Designing a nanobody against a DUF5615 domain-containing protein

The target was a DUF5615 domain-containing protein from unclassified Halobacteriales, with this sequence: MTGRENPISVLLDENVDRQVLAYLRAEGHEGEHVVDALDTGVEDRGDIAPYARKRDHVVVTKDTDFLAMDERNHAGVFFIDDHTLTAYEIATAIIRAVDAIGDRDSLRSVVFVDNWL

The starting nanobody, numbered sequentially along its chain, was: QVQLQESGGGLVQSGGSLRLSCAASRNISSLDWMGWYRQAPGNQRELVASIDSSGKIRYVDSVKGRFTISRDIAENTVYLQMNSLNPEDTAVYYCKGVRKVGAGIEHYWGKGTQVTVSS

Predicted starting complex, target first:
């Protein structure tokens, strides 16, 4: 029996399958994929952390720069270490982590998706 | 614990080159991320270049095309080749390493090496 839903908003990095967001939305969470959120025409945005912080998004990413980044520069990170994880596995791990942690402020650090599989 | 030690700093004329080394006390392939930072007097420490365990490399725009980060796993060393130096590159350069440990992250810093570029 899971506890009360704690909706979060995520920003999926370009290398994270859009289906992750579909699974999260089915469970009452919110978010964007970076391709849709930032105009990616001919210009590479490069650094999505300011965008995520402004919108209170937890970033879902495989990019190790987020491991080195000062936590004040983002609003939380779900870090994916195992690049072979499916969208279902990633989304399920995120849902488990959110439900277990229970409060948004505790999600402002780096949470390792692999630890919630 | 990982200990990091920088070397190779010094005084160089504008347009010159230096190679910085960061020797690690244990296998650098166990680090998820390594990078070089620099700090000029009165400024915040800023990232210059990074390399992760997969070999992905990043540079800040101000050094692209002039600086090259590389690693030698056999020597447990990360390098920063700095070419076409200008006085604005004058700073203390720090090596940083990052490792995932269970649910946490460990950060390791070197003590820094001074680079001074004269005009």
């Amino acid at each position: 029996m899971t506890g009360r839903e704690n909706p979060i908003s995520v920003l999926l990095d370009e290398n994270v399958d859009r289906q992750v967001l579909a699974y999260l939305r089915a469970e009452g969470h919110e978010g964007e994929h970076v391709v849709d959120a930032l105009d990616t025409g001919v210009e590479d945005r490069g650094d999505i952390a300011p965008y995520a912080r402004k919108r209170d998004h937890v970033v879902v990413t495989k990019d190790t720069d987020f491991l080195a980044m000062d936590e004040r520069n983002h609003a939380g990170v779900f870090f994916i270490d195992d690049h072979t994880l499916t969208a279902y596995e990633i989304a399920t791990a995120i849902i488990r982590a959110v439900d277990a942690i229970g409060d948004r402020d505790s999600l402002r650090s780096v949470v390792f998706v692999d630890n919630w599989l | 614990q990982v200990q990091l030690q920088e070397s190779g700093g010094g005084l160089v004329q504008s347009g010159g080159s230096l190679r910085l080394s960061c020797a690690a006390s244990r296998n650098i392939s166990s680090l998820d991320w390594m990078g070089w930072y620099r700090q000029a007097p009165g400024n915040q420490r800023e990232l210059v270049a990074s390399i992760d365990s997969s070999g992905k490399i990043r540079y800040v725009d101000s050094v692209k095309g002039r600086f090259t980060i590389s690693r030698d796993i056999a020597e447990n060393t990360v390098y920063l080749q700095m070419n076409s130096l200008n006085p604005e590159d004058t700073a203390v350069y720090y090596c940083k390493g990052v490792r995932k440990v269970g649910a946490g992250i460990e950060h390791y810093w070197g003590k820094g090496t001074q680079v001074t570029v004269s005009s």

All structures and changes in binding described here were predicted by computation, not observed in experiments.

The first variant carried S50→G/D52→Y in CDR2, and its predicted affinity was far lower. In the parent sequence, S50 had only grazed the target's D65, while D52 hydrogen-bonded to and packed against the target's T64. The variant had no reliable pose. A bulky ring may have suited that small polar contact poorly, but the two substitutions could not be separated.

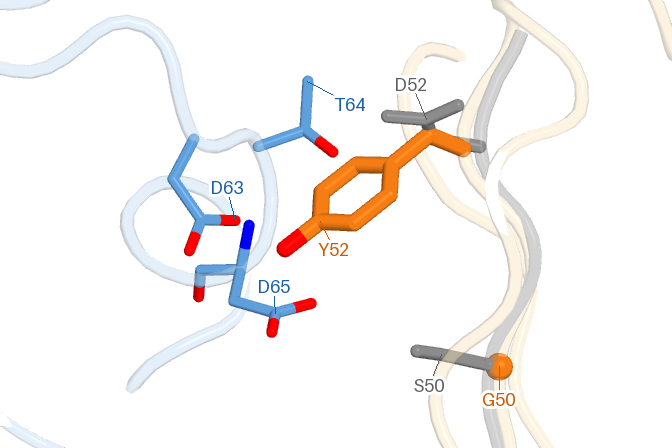
D52→Y and S50→G near target D63, T64 and D65, with the variant laid onto the earlier pose; old side chains are gray, new ones orange and target residues blue. The close-ups each come from a single predicted structure, whose polar contacts are dashed; a bond that most other predictions lack is treated as absent in the text.

With K96→L/K100→I in CDR3, the nanobody was predicted to bind worse. K96 had hydrogen-bonded to the backbone of target A68, whereas leucine only packed against that residue. Isoleucine at 100 kept the lysine's packing on target F112 and added L67, but gave up a salt bridge to D81. The binder's H107 gained a hydrogen bond to the L67 backbone, while its D52 lost hold of T64. The added packing apparently did not repay the lost polar contacts.

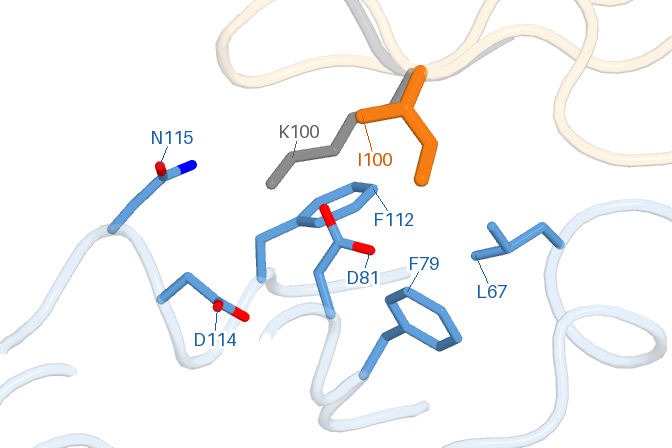
K100→I with target L67, F79, D81, F112, D114 and N115.

Next came W33→A/R58→K, in CDR1 and CDR2, and predicted affinity fell sharply. W33 had packed on the target's helical T64 and A68 and hydrogen-bonded to D65, and R58 had formed salt bridges with target D63 and D65. No pose could be assigned with confidence. Lysine preserved the charge, whereas alanine removed the entire ring, making position 33 the likelier culprit.

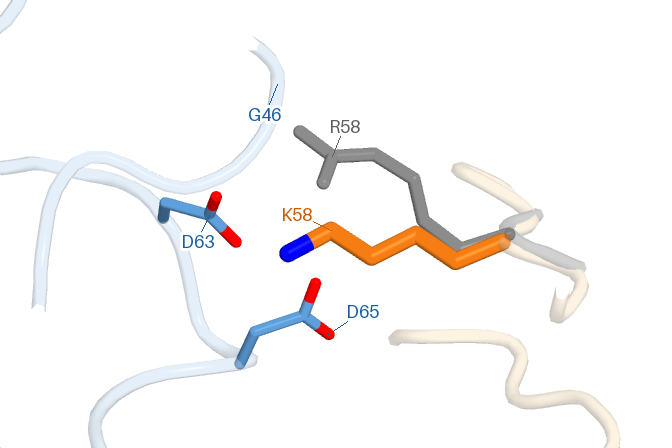
R58→K near target G46, D63 and D65, with the variant laid onto the earlier pose.

W33→T/A103→N was predicted to bind far worse. Its placement on the target was uncertain. A103, in CDR3, had made only glancing contact with target F112 and N115, so the larger loss was probably the tryptophan, whose broad surface threonine could not supply.

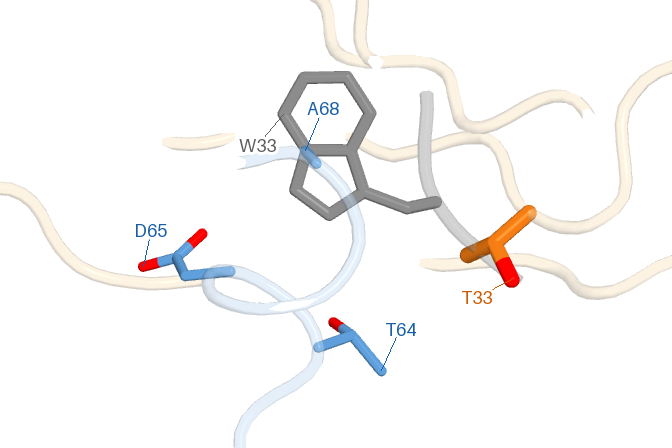
W33→T with target T64, D65 and A68.

For S50→T/D52→G, predicted affinity was much lower. Again there was no trustworthy pose. Glycine left no side chain to meet the target's T64, and threonine added a branch near D65. Both variants that altered this pair had now fared badly, without revealing which position mattered more.

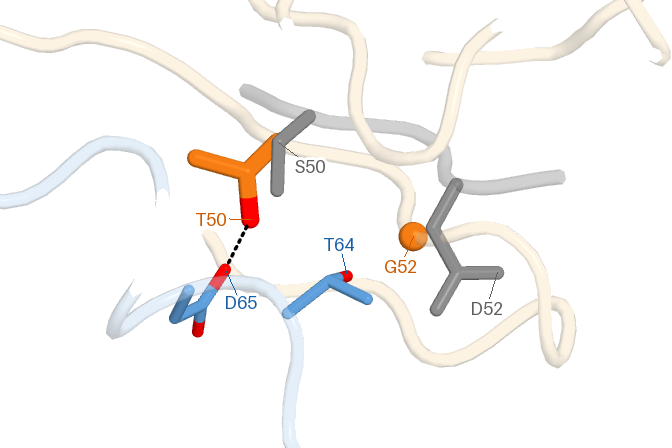
D52→G and S50→T with target T64 and D65.

The CDR2 pair K56→Q/R58→Y left predicted affinity about the same. The pose, however, was different. The salt bridges from K56 to target D63, and from R58 to D63 and D65, disappeared. Instead, Y58 hydrogen-bonded to target Q19 and packed on Q19 and A22, while Q56 brushed R25. The two positive charges may therefore have helped to select the original site. The starting sequence remained the parent.

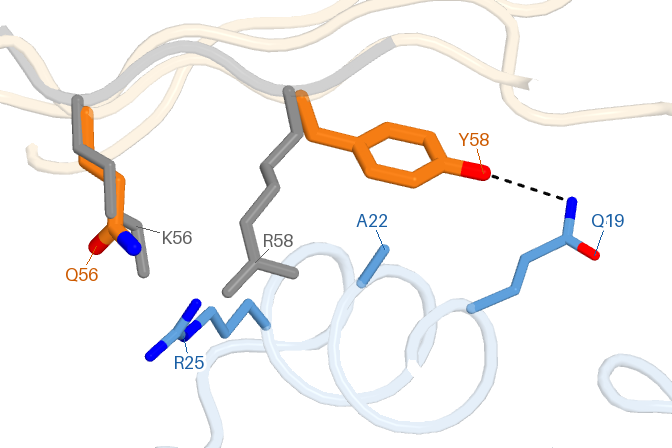
R58→Y and K56→Q near target Q19, A22 and R25, with the old binder laid onto the new pose.

D32→V/R58→K was predicted to bind better and became the parent sequence. In CDR1, D32 had sat close to the target's D81, one negative charge beside another. Valine removed that likely repulsion and packed on target L67. K58 kept both of the arginine's salt bridges and also packed on D65, though it lay near the positive target residue R45. The binder's H107 gained a hydrogen bond to the L67 backbone, and its K100 lost the bridge to D81. Relief at position 32 was a plausible explanation, but neither substitution was tested alone.

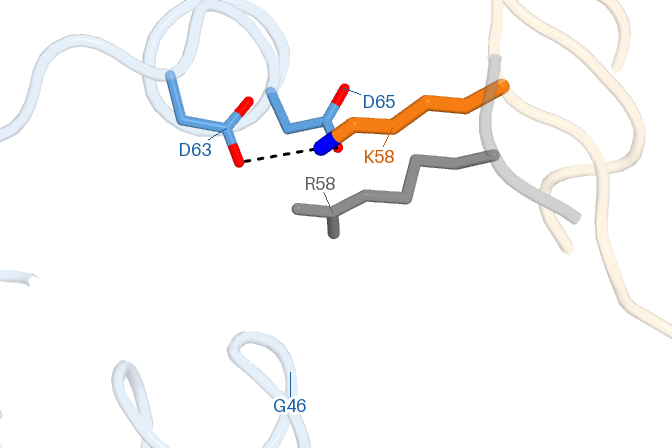
R58→K with target G46, D63 and D65.

The single CDR3 substitution I105→F made little difference to predicted affinity. Phenylalanine packed on the same hydrophobic target residues as isoleucine: L67 on the helix, and V110 and F112 on the strand. Elsewhere in the binder, K100 recovered its bridge to D81 and the A103 backbone hydrogen-bonded to N115, but V32 and D52 lost their packing. These shifts may have cancelled out, and the parent was kept.

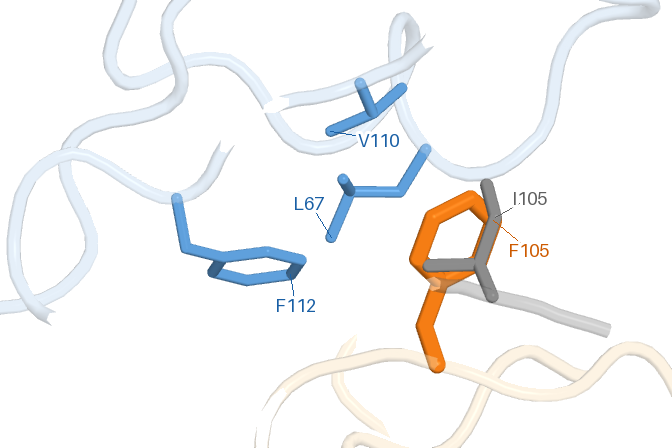
I105→F with target L67, V110 and F112.

Predicted affinity dropped steeply with W33→F/A103→Y. Phenylalanine still packed on target T64 and A68 but, lacking tryptophan's ring NH, could not hydrogen-bond to D65. Y103 packed on target N115 and W116, which was more than alanine had managed. The binder's K100 gained a hydrogen bond to N115, and H107 lost its bond to L67. The missing bond to D65 was one possible cause, though the pairing left this open.

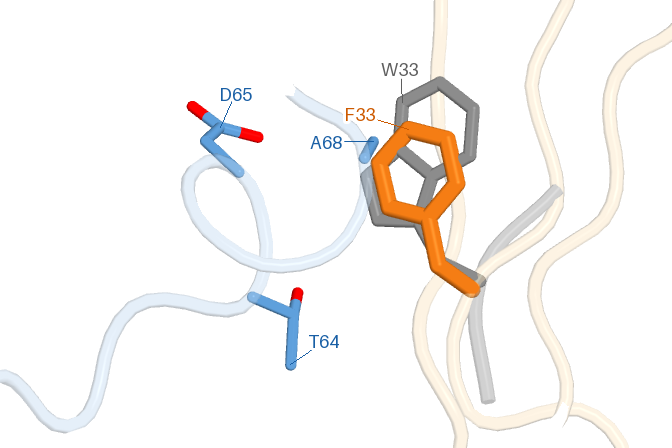
W33→F with target T64, D65 and A68.

I105→V alone gave a higher predicted affinity and was carried forward. Valine, one carbon smaller, kept the packing on target L67 and F112 but no longer reached V110. The contacts did not explain the gain. Since phenylalanine had been tolerated too, this position seemed to accept a range of hydrophobic side chains, with the smallest one tried doing best.

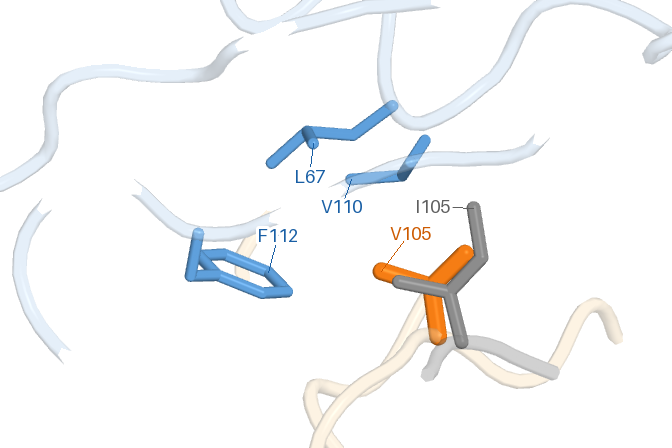
I105→V with target L67, V110 and F112.

The variant S50→K/A103→Y was predicted to bind much worse. Yet both substitutions added contacts: K50 formed a salt bridge with target D65, which serine had hardly touched, and Y103 again packed on N115 and W116. Perhaps the long lysine crowded an aspartate already engaged by the binder's W33 and K58, but the contacts themselves offered no clear reason.

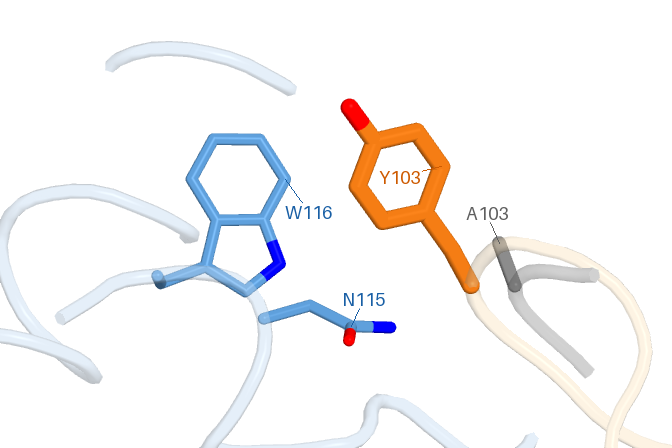
A103→Y with target N115 and W116.

D52→R on its own made predicted affinity far lower. No dependable pose emerged. The substitution replaced the short, negative partner of target T64 with a long, positive one, and showed that a change at position 52 was enough to upset the modelled complex, even with acidic target residues nearby.

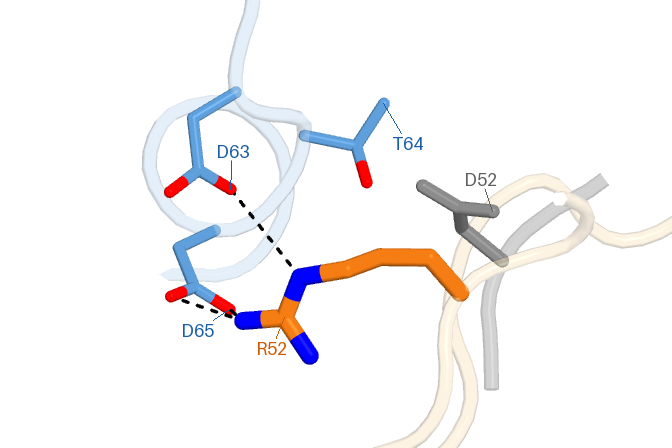
D52→R with target D63, T64 and D65.

With W33→F/A103→L, the nanobody was predicted to bind far worse. F33 once more kept the packing and lost the hydrogen bond to target D65, while L103, like alanine, only skimmed V110, F112 and N115. The binder's V105 and H107 lost their contacts with L67, and K58 came near target R45. Two steep losses now shared F33, suggesting that an aromatic ring alone was not enough there.

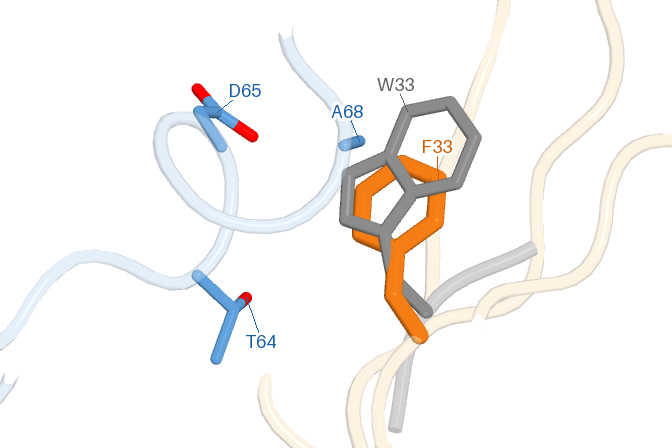
W33→F with target T64, D65 and A68.

K58→T/G104→E lowered predicted affinity. Threonine, short and neutral, gave up the salt bridges to target D63 and D65 and scarcely reached D65. In CDR3, E104 had as little contact with target F112 as glycine had. The binder's K56 regained a bridge to D63, apparently without making up the loss. A positive charge at 58 seemed useful in this pose, although the new glutamate could also have contributed to the decline.

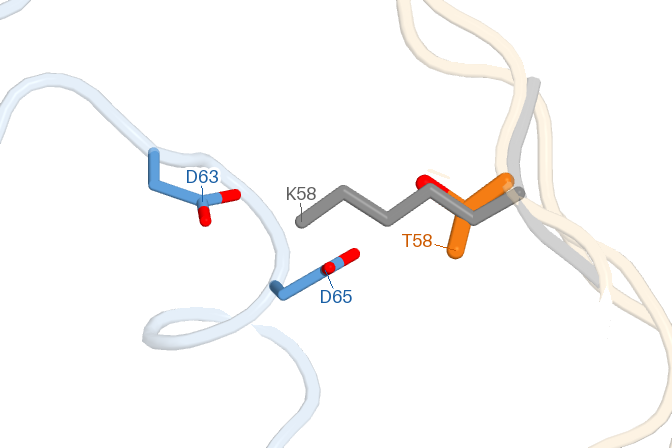
K58→T with target D63 and D65.

The lone substitution D52→H was predicted to bind far worse. Its pose was unreliable too. Histidine can form hydrogen bonds, yet it did not stand in for aspartate at target T64. Together with the tyrosine, glycine and arginine variants, this suggested a need for aspartate's particular combination of size and charge.

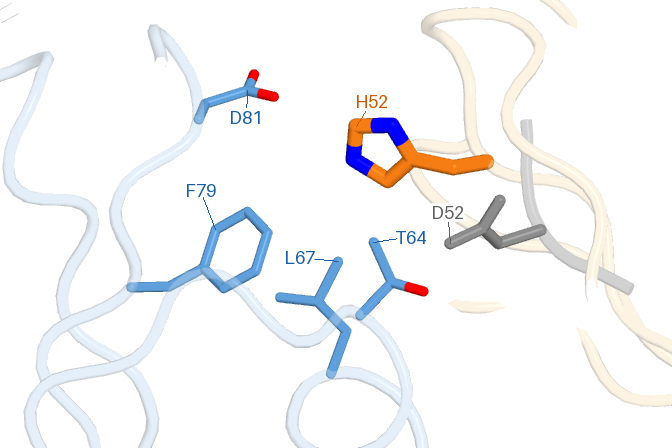
D52→H with target T64, L67, F79 and D81.

For S53→K/A103→Y, predicted affinity was higher, and both substitutions were kept. Position 53, in CDR2, made no persistent target contact as either serine or lysine. Y103 replaced alanine's glancing contacts with packing on target I101, V111, N115 and W116, and its backbone hydrogen-bonded to that of F112. The binder's K100 gained a hydrogen bond to N115, and V105 now packed on V110. Tyrosine was the more visible contributor, though an indirect effect of K53 could not be excluded. In hindsight, the earlier losses with Y103 probably owed more to its partners, F33 and K50, which were absent here.

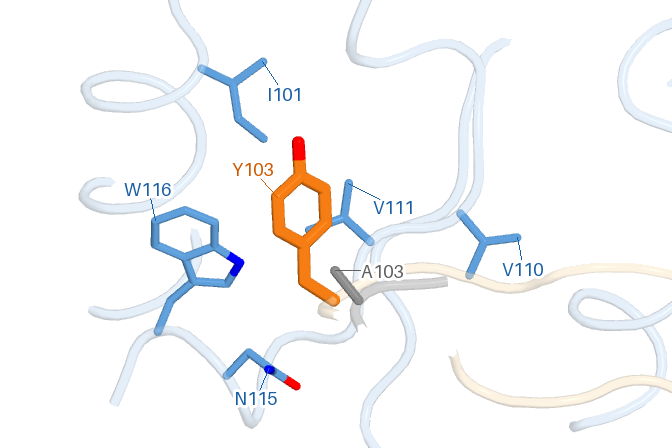
A103→Y with target I101, V110, V111, N115 and W116.

This variant was the best overall. It carried D32→V/S53→K/R58→K/A103→Y/I105→V, had a confidently modelled interface, and was predicted to bind far better than the starting nanobody.

Its sequence was: QVQLQESGGGLVQSGGSLRLSCAASRNISSLVWMGWYRQAPGNQRELVASIDKSGKIKYVDSVKGRFTISRDIAENTVYLQMNSLNPEDTAVYYCKGVRKVGYGVEHYWGKGTQVTVSS

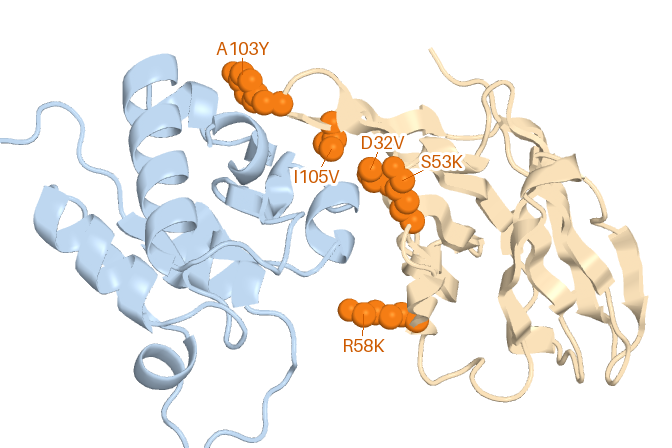
The final complex, with the target pale blue, the binder pale orange and the side chains that differ from the start as orange spheres.

Against the target's polar stretch from D63 to D65, the predictions favored three things in the binder: tryptophan at 33 to pack and hydrogen-bond at once, aspartate at 52 to meet T64, and a long positive side chain at 58 to bridge the two aspartates. Around target L67 and A68, they favored valine at 32 and 98, with K96 and H107 bonding to the backbone, although 98 and 107 were never varied. Toward the target's V110 to F112 strand and the helix beyond, they favored a small hydrophobic residue at 105, lysine at 100 and tyrosine at 103, the last in the company of K53.

The clearest thing to avoid was replacing the binder's W33 or D52. With less certainty, the predictions also argued against altering S50, placing an acidic residue at 32 beside target D81, and exchanging the CDR3 lysines for purely hydrophobic side chains.